Side-chain substitutions in a minibinder for ephrin type-A receptor 2

The target is human ephrin type-A receptor 2.

Target sequence: GSSGSSGEGVPFRTVSEWLESIKMQQYTEHFMAAGYTAIEKVVQMTNDDVKRIGVRLPGHQKRIAYSLLGLKDQVNTVGIPISGPSSG

Starting binder sequence: SRRERIREANDYLLDAVAVLLVEGRVEPARRIAESLERAEPESVLERAERVGRRYGRVIDRFYEGALRRPIPAELQPLVDLAFEAVIRIERAL

Co-folded model of the target and the binder:
């Protein structure tokens, strides 16, 4: 069977799980209090949003921001890109 | 992976610069930031290890909580210098 190939659309079901994966679980309450309670909302955050919720250490900011890029990429790769017929 | 370990080491070095500045240790922070400006990716893990051995007790205190004082505004350019350096290093991975 192909049950092992049924890949999930997002690697994490909760914001807490995502933050634990990058050892930033101390910030879970910061995200929740600001309304970033689901992965779909988190992937829309900017670097300024991360700072606004209280992440002050630049290495923590960078780690969170970099992980967000990875999440955005994984979410986007679930979608089927349609390039369509080329005119060129 | 090695790329991921280098990114984590860069995060640590950035935090080390910020913490040392808040703690008033400007000379060590400046040295770290300026050395990163010319660093190659291959050297980052060793640099983070050295910083951790020398300043780890100070840095670890801030992992128990958020940074409590702002970085002095006149020293923010050192943090920016280090940040730009680590981004350059990671683009070269």
């Amino acid at each position: 069977g192909s049950s092992g190939s049924s890949g999930e659309g997002v690697p994490f079901r909760t914001v807490s799980e995502w933050l634990e994966s990058i050892k930033m679980q101390q910030y879970t309450e910061h995200f929740m209090a600001a309304g970033y309670t689901a992965i779909e909302k988190v992937v829309q955050m900017t670097n300024d949003d991360v700072k606004r919720i209280g992440v002050r250490l630049p290495g923590h900011q960078k780690r969170i921001a970099y992980s967000l890029l990875g999440l955005k990429d994984q979410v986007n790769t679930v979608g089927i890109p349609i390039s369509g017929p080329s005119s060129g | 992976s090695r790329r991921e370990r280098i990114r984590e080491a860069n995060d640590y070095l950035l935090d080390a610069v910020a913490v040392l500045l808040v703690e008033g240790r400007v000379e060590p922070a400046r040295r770290i930031a300026e050395s990163l400006e010319r660093a190659e990716p291959e050297s980052v893990l060793e640099r983070a290890e050295r910083v951790g051995r020398r300043y780890g007790r100070v840095i670890d205190r801030f992992y128990e909580g958020a940074l409590r004082r702002p970085i002095p505004a006149e020293l923010q350019p050192l943090v920016d210098l280090a940040f730009e350096a680590v981004i350059r290093i990671e683009r070269a991975l």

All structures and effects described here come from computation, and none has been measured in an experiment.

Step 1. What does L14E/E90W do to the starting binder?

Prediction: Predicted binding is greatly reduced, and the variant cannot be placed reliably on the target. Binder L14, in helix 1, lies against target P58, G59 and K62, while binder E90, in helix 4, forms a salt bridge with that lysine. Charging a nonpolar contact and removing a charge pair could each be costly. The starting binder remains the working design.

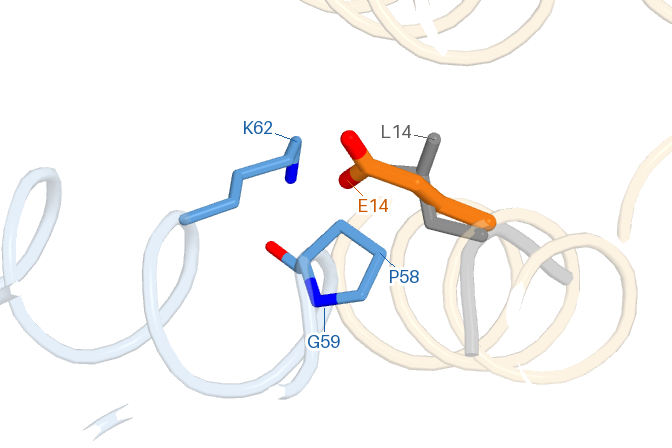
L14E beside target P58, G59 and K62, with the old side chain gray, the new one orange and target residues blue. In every panel, a dashed line is a polar contact in that particular model; the discussion ignores those that don't recur across predictions.

Step 2. How does I87E, in helix 4, fare?

Prediction: Computed binding is essentially unchanged. Binder I87 only grazes target K62, and glutamate finds no lasting partner, which suggests a peripheral position. Binder Y63 also loses its packing against target H60, at no evident cost. The substitution is not kept.

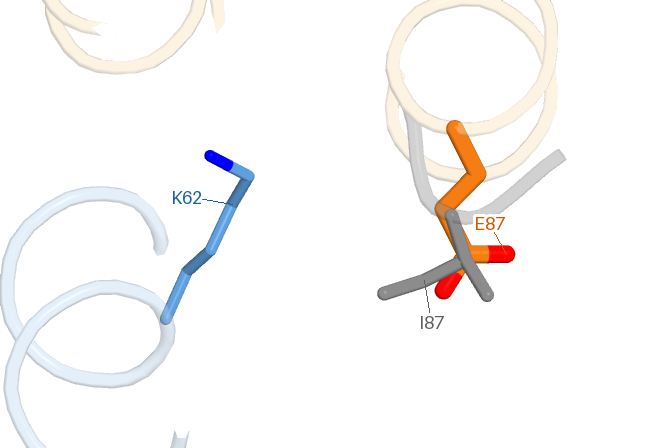
I87E near target K62.

Step 3. What follows from L81R/F83Y, both in helix 4?

Prediction: Modelled binding is improved, and both substitutions enter the working design. Binder position 81 has no steady target contact with either side chain, and the ring at 83 rests against target K62 before and after. Tyrosine adds a hydroxyl that may suit polar surroundings, but the contacts do not show which substitution helps.

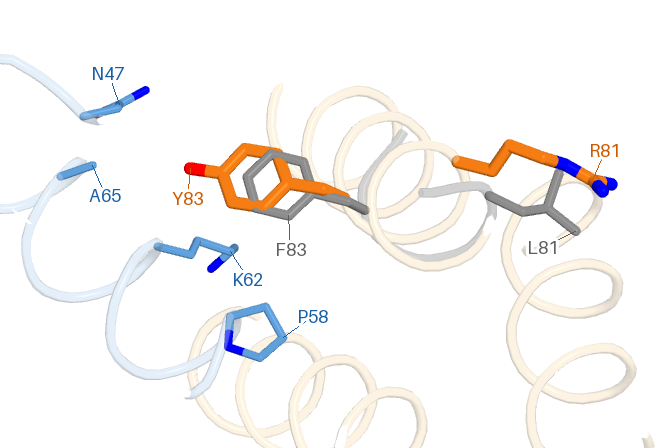
F83Y and L81R, shown with target N47, P58, K62 and A65.

Step 4. What is the effect of A18V/I71D?

Prediction: Expected binding is sharply reduced, with no dependable complex, so the pair is dropped. Binder A18, in helix 1, sits against target P58, where a branched valine may not fit. Binder I71 has no steady target contact, but a charge in its loop could disturb the binder's own fold.

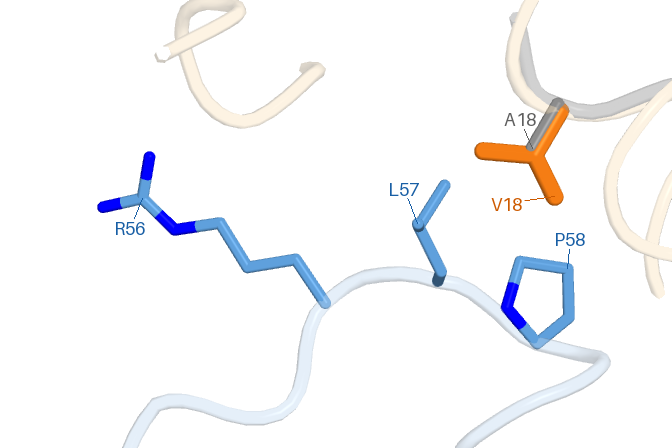
A18V beside target R56, L57 and P58.

Step 5. What happens with D15L alone?

Prediction: Predicted binding is greatly reduced, and the binder's placement becomes uncertain. Binder D15, in helix 1, touches target L57 and G59 and hydrogen-bonds to the G59 backbone. Leucine has a similar shape but no polar atoms in its side chain, so the missing bond is a likely cause. Aspartate stays.

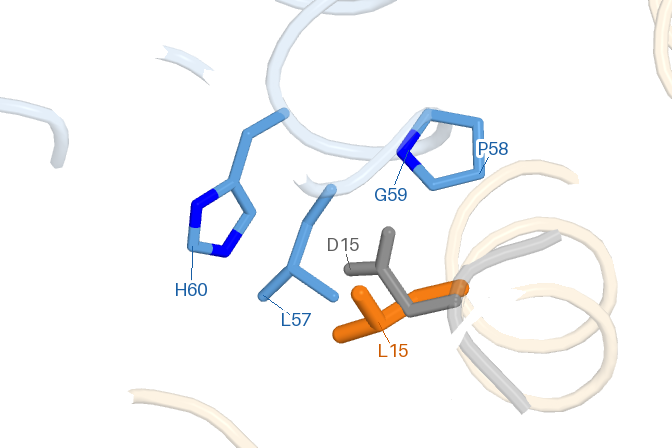
D15L with target L57, P58, G59 and H60.

Step 6. How does the working design respond to L67E/Y83D?

Prediction: Computed binding is much reduced, no convincing complex emerges, and neither substitution is kept. Binder L67, in helix 3, lies against target R56, and binder Y83 against target K62. Acids might seem natural partners for these basic residues, but arginine and lysine also have hydrocarbon stems, which leucine and an aromatic ring probably cover better.

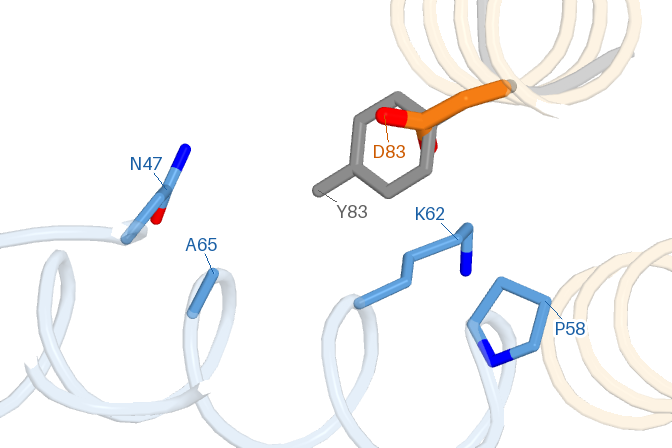
Y83D with target N47, P58, K62 and A65.

Step 7. What does D15L/E90Q do?

Prediction: Modelled binding is greatly reduced, leaving no reliable docking position, and the pair is discarded. Leucine again removes the group that bonds to the backbone of target G59, and glutamine lacks the charge that pairs with target K62. Since D15L is so damaging alone, this step says little about E90Q.

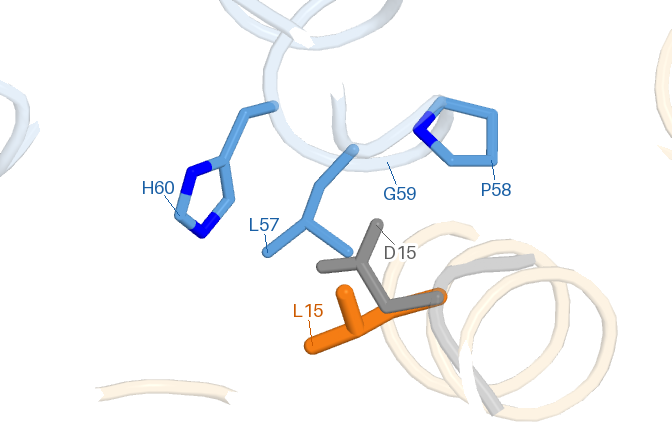
D15L beside target residues L57 through H60.

Step 8. What comes of D11N/L67K?

Prediction: Expected binding is reduced. Binder D11, in helix 1, forms salt bridges with target K62 and R63. Asparagine still touches target G59 and hydrogen-bonds to K62, but both bridges are gone. Binder K67 also loses leucine's contact with target R56, perhaps through charge repulsion. Either loss could matter, and the working design stays as it is.

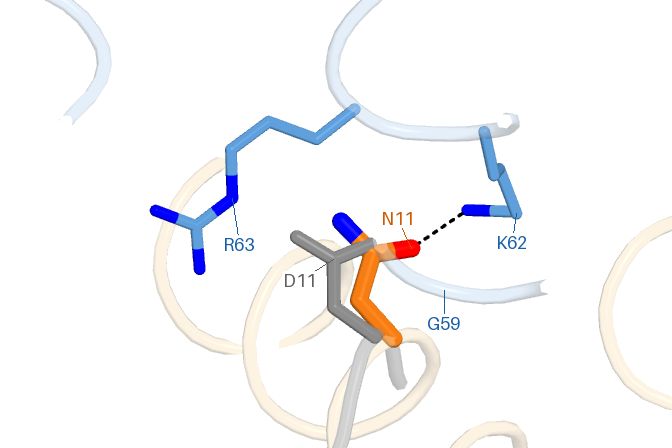
D11N with target G59, K62 and R63.

Step 9. How does V58A/E74D, in helices 3 and 4, fare?

Prediction: Predicted binding is improved, and both are carried forward. Neither position makes a steady target contact before or after. Elsewhere, binder Y63 gains a hydrogen bond to target H60, while binder L67 leaves target R56. A small shift of helix 3 could explain this, though neither substitution can be credited separately.

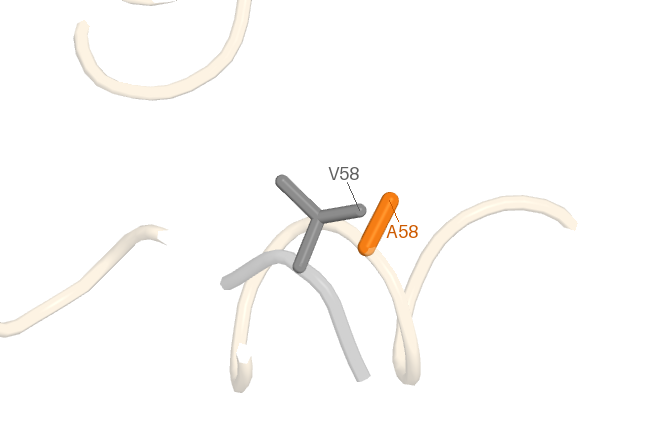
V58A in the binder, with no target residue close enough to draw.

Step 10. What is the result of D11H/R68K?

Prediction: Computed binding is severely reduced, with no trustworthy bound arrangement, and the pair is set aside. Histidine is bulkier than aspartate and lacks the negative charge that engages target K62 and R63. Binder R68 only brushes target R56, so D11H seems the likelier cause, although it is not tested alone.

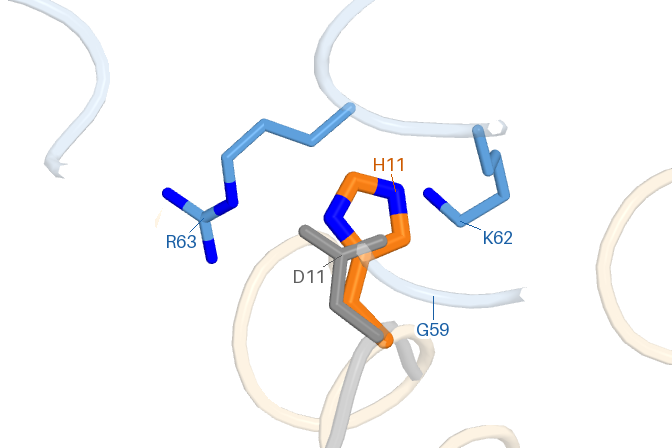
D11H beside target G59, K62 and R63.

Step 11. What happens with Y83F/E90N?

Prediction: Modelled binding is greatly reduced, and the complex is no longer well defined. Both original side chains lie against target K62, and binder E90 also pairs with its charge. The starting binder docks with F83, which points toward the lost salt bridge as the larger problem. Neither substitution is retained.

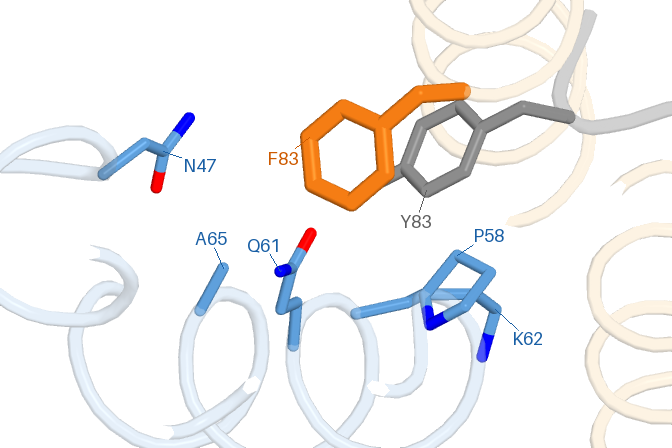
Y83F with target N47, P58, Q61, K62 and A65.

Step 12. What does A66F/E90R do?

Prediction: Expected binding is sharply reduced, with no credible placement, so the working design stands. Binder A66, in helix 3, lightly touches target R56 and L57, which phenylalanine might crowd. Arginine at binder position 90 would face target K62 with a like charge. The two effects cannot be separated.

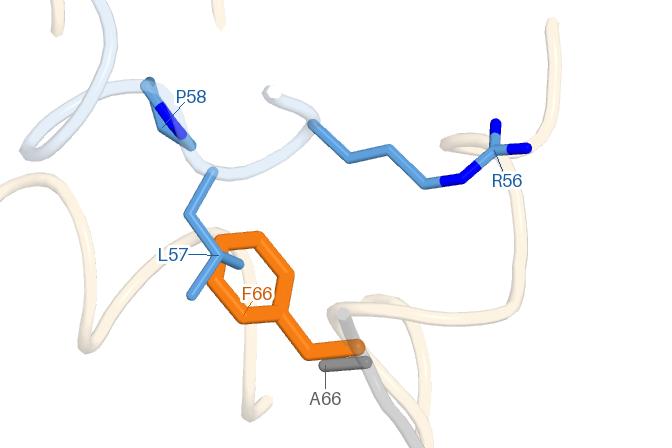
A66F near target R56, L57 and P58.

Step 13. How does V79Y fare?

Prediction: Predicted binding is greatly reduced, and the binder finds no reliable seat. Its V79, in helix 4, meets target P58, as do binder L14 and A18. Tyrosine is probably too large for this nonpolar cluster around the proline, and valine is retained.

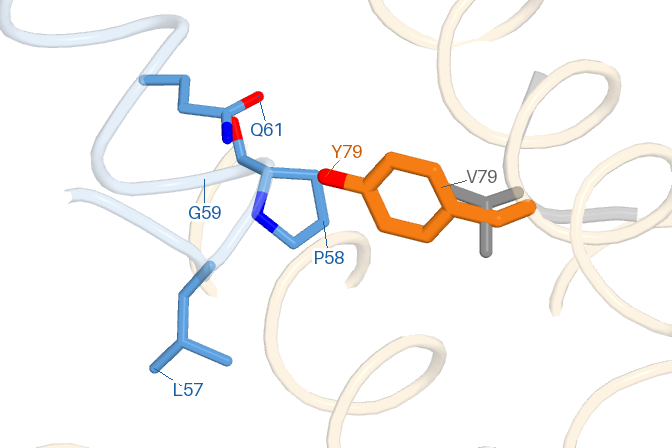
V79Y with target L57, P58, G59 and Q61.

Step 14. What follows from the loop substitution R69Q?

Prediction: Computed binding is much reduced, so arginine stays. Both side chains only skim target R56, and that contact does not explain the result. Binder Y63, however, loses its hydrogen bond to target H60, suggesting that the loop helps position the neighbouring helix 3.

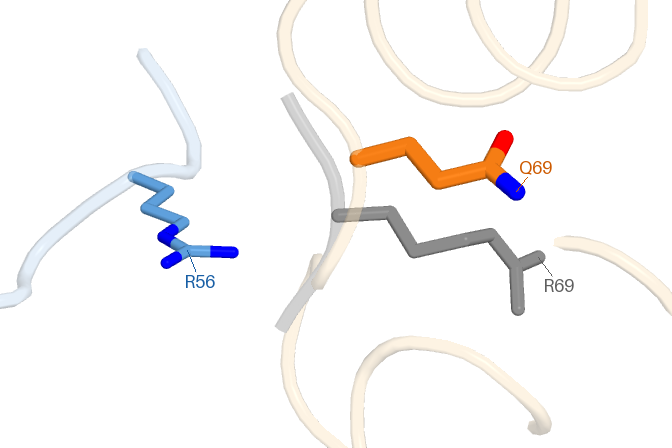
R69Q near target R56.

Step 15. What is the effect of L67F?

Prediction: Modelled binding is greatly reduced. Binder L67 now rests against target L57, whereas phenylalanine meets target R56, and the bond from binder Y63 to target H60 again disappears. The larger, flat ring may displace helix 3, so shape appears to matter as well as hydrophobicity. Leucine is kept.

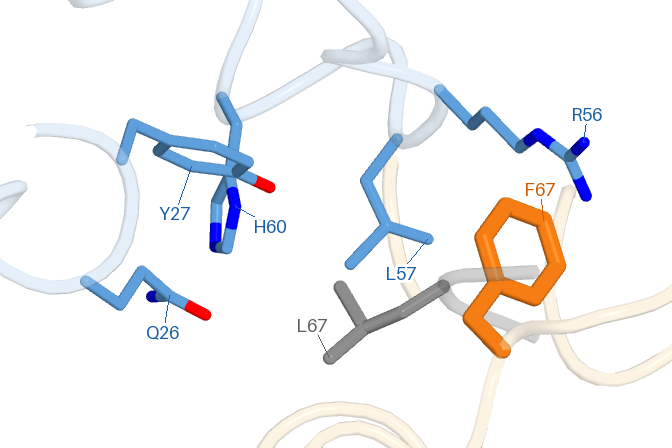
L67F with target Q26, Y27, R56, L57 and H60.

Step 16. What does E90N do by itself?

Prediction: Expected binding is severely reduced, with no dependable complex, and glutamate stays. Asparagine is shorter and neutral, so it cannot form the salt bridge with target K62. This substitution alone could account for step 11, and a need for the acid fits every replacement of binder E90 so far.

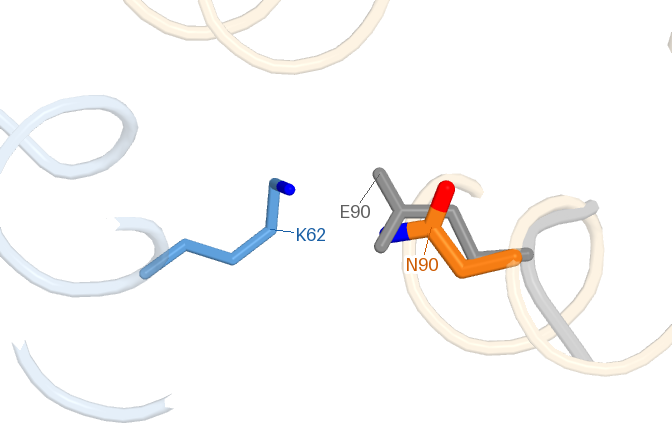
E90N beside target K62.

Step 17. What comes of E8Q/D15V, both in helix 1?

Prediction: Predicted binding is greatly reduced, the bound position is unresolved, and the pair is dropped. Binder E8 has only marginal contact with target R63, while valine cannot replace the hydrogen bond from binder D15 to target G59. The result echoes D15L, though E8Q may contribute.

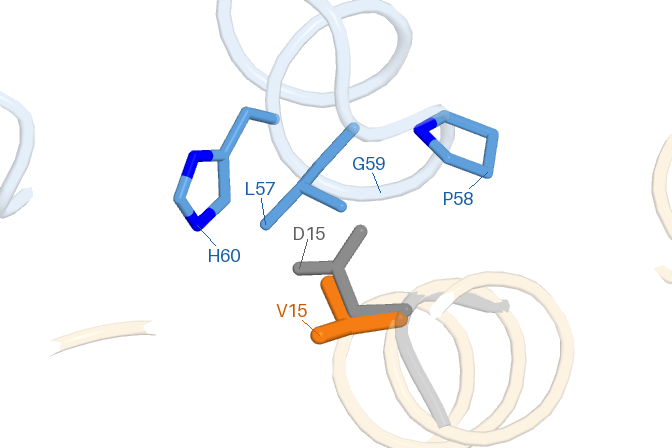
D15V with target L57, P58, G59 and H60.

Step 18. How does G65A, in helix 3, fare?

Prediction: Computed binding is improved, and alanine joins the working design. Neither residue has a steady target contact, so the contacts offer no explanation. Alanine favors a helix more than glycine does, and it may stabilize the segment carrying binder Y63 and L67.

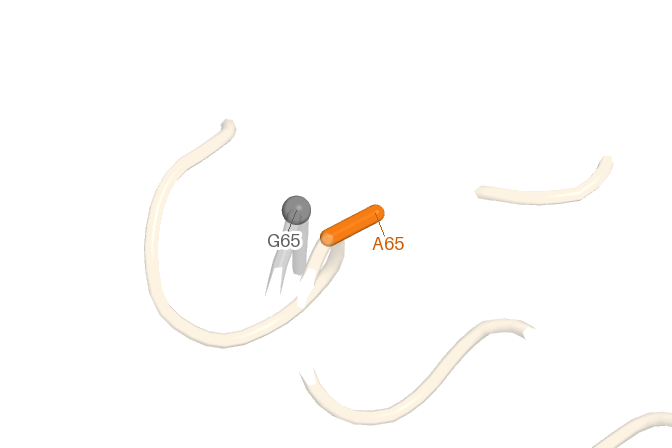
G65A in the binder, with no target residue near enough to show.

Step 19. What happens with V79Y/E90W?

Prediction: Modelled binding is greatly reduced, no reliable complex forms, and neither substitution is kept. V79Y, already damaging alone, probably crowds target P58, and tryptophan gives up the salt bridge with target K62.

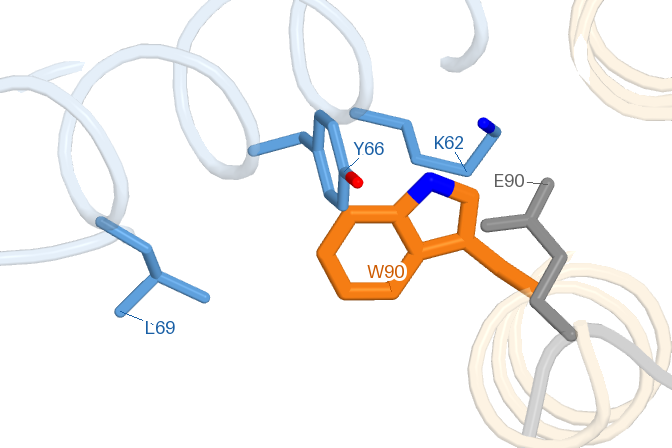
E90W with target K62, Y66 and L69.

The best design is the working design from step 18, carrying V58A/G65A/E74D/L81R/F83Y. Its predicted binding is greatly improved over the start, and its interface is modelled with confidence.

Final binder sequence: SRRERIREANDYLLDAVAVLLVEGRVEPARRIAESLERAEPESVLERAERVGRRYGRAIDRFYEAALRRPIPADLQPLVDRAYEAVIRIERAL

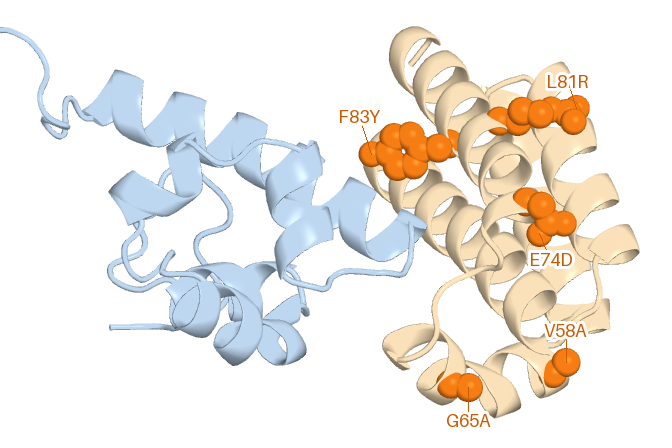
The whole final complex, with the target pale blue, the binder pale orange and side chains that differ from the start as orange spheres.

The predictions favor three acidic side chains on the binder: D11 pairing with target K62 and R63, D15 bonding to the backbone of target G59, and E90 pairing with target K62. Single substitutions support D15 and E90, while the case for D11 rests on paired ones. Around target P58, the predictions favor the binder's nonpolar L14, A18 and V79. Binder Y83 and V86 cover target K62, and binder R7 hydrogen-bonds to target Y66, though R7 and V86 are never varied.

In helix 3, the favored arrangement has binder Y63 hydrogen-bonded to target H60, binder L67 against target L57, and the backbone of binder R68 bonded to target R56, with R69 retained in the binder's adjoining loop. The predictions disfavor removing the three acids, putting charges in place of packing residues, and adding bulk at binder positions 67 and 79. The computed gains come from keeping the chemistry of the central contacts and making changes mostly at positions that do not touch the target.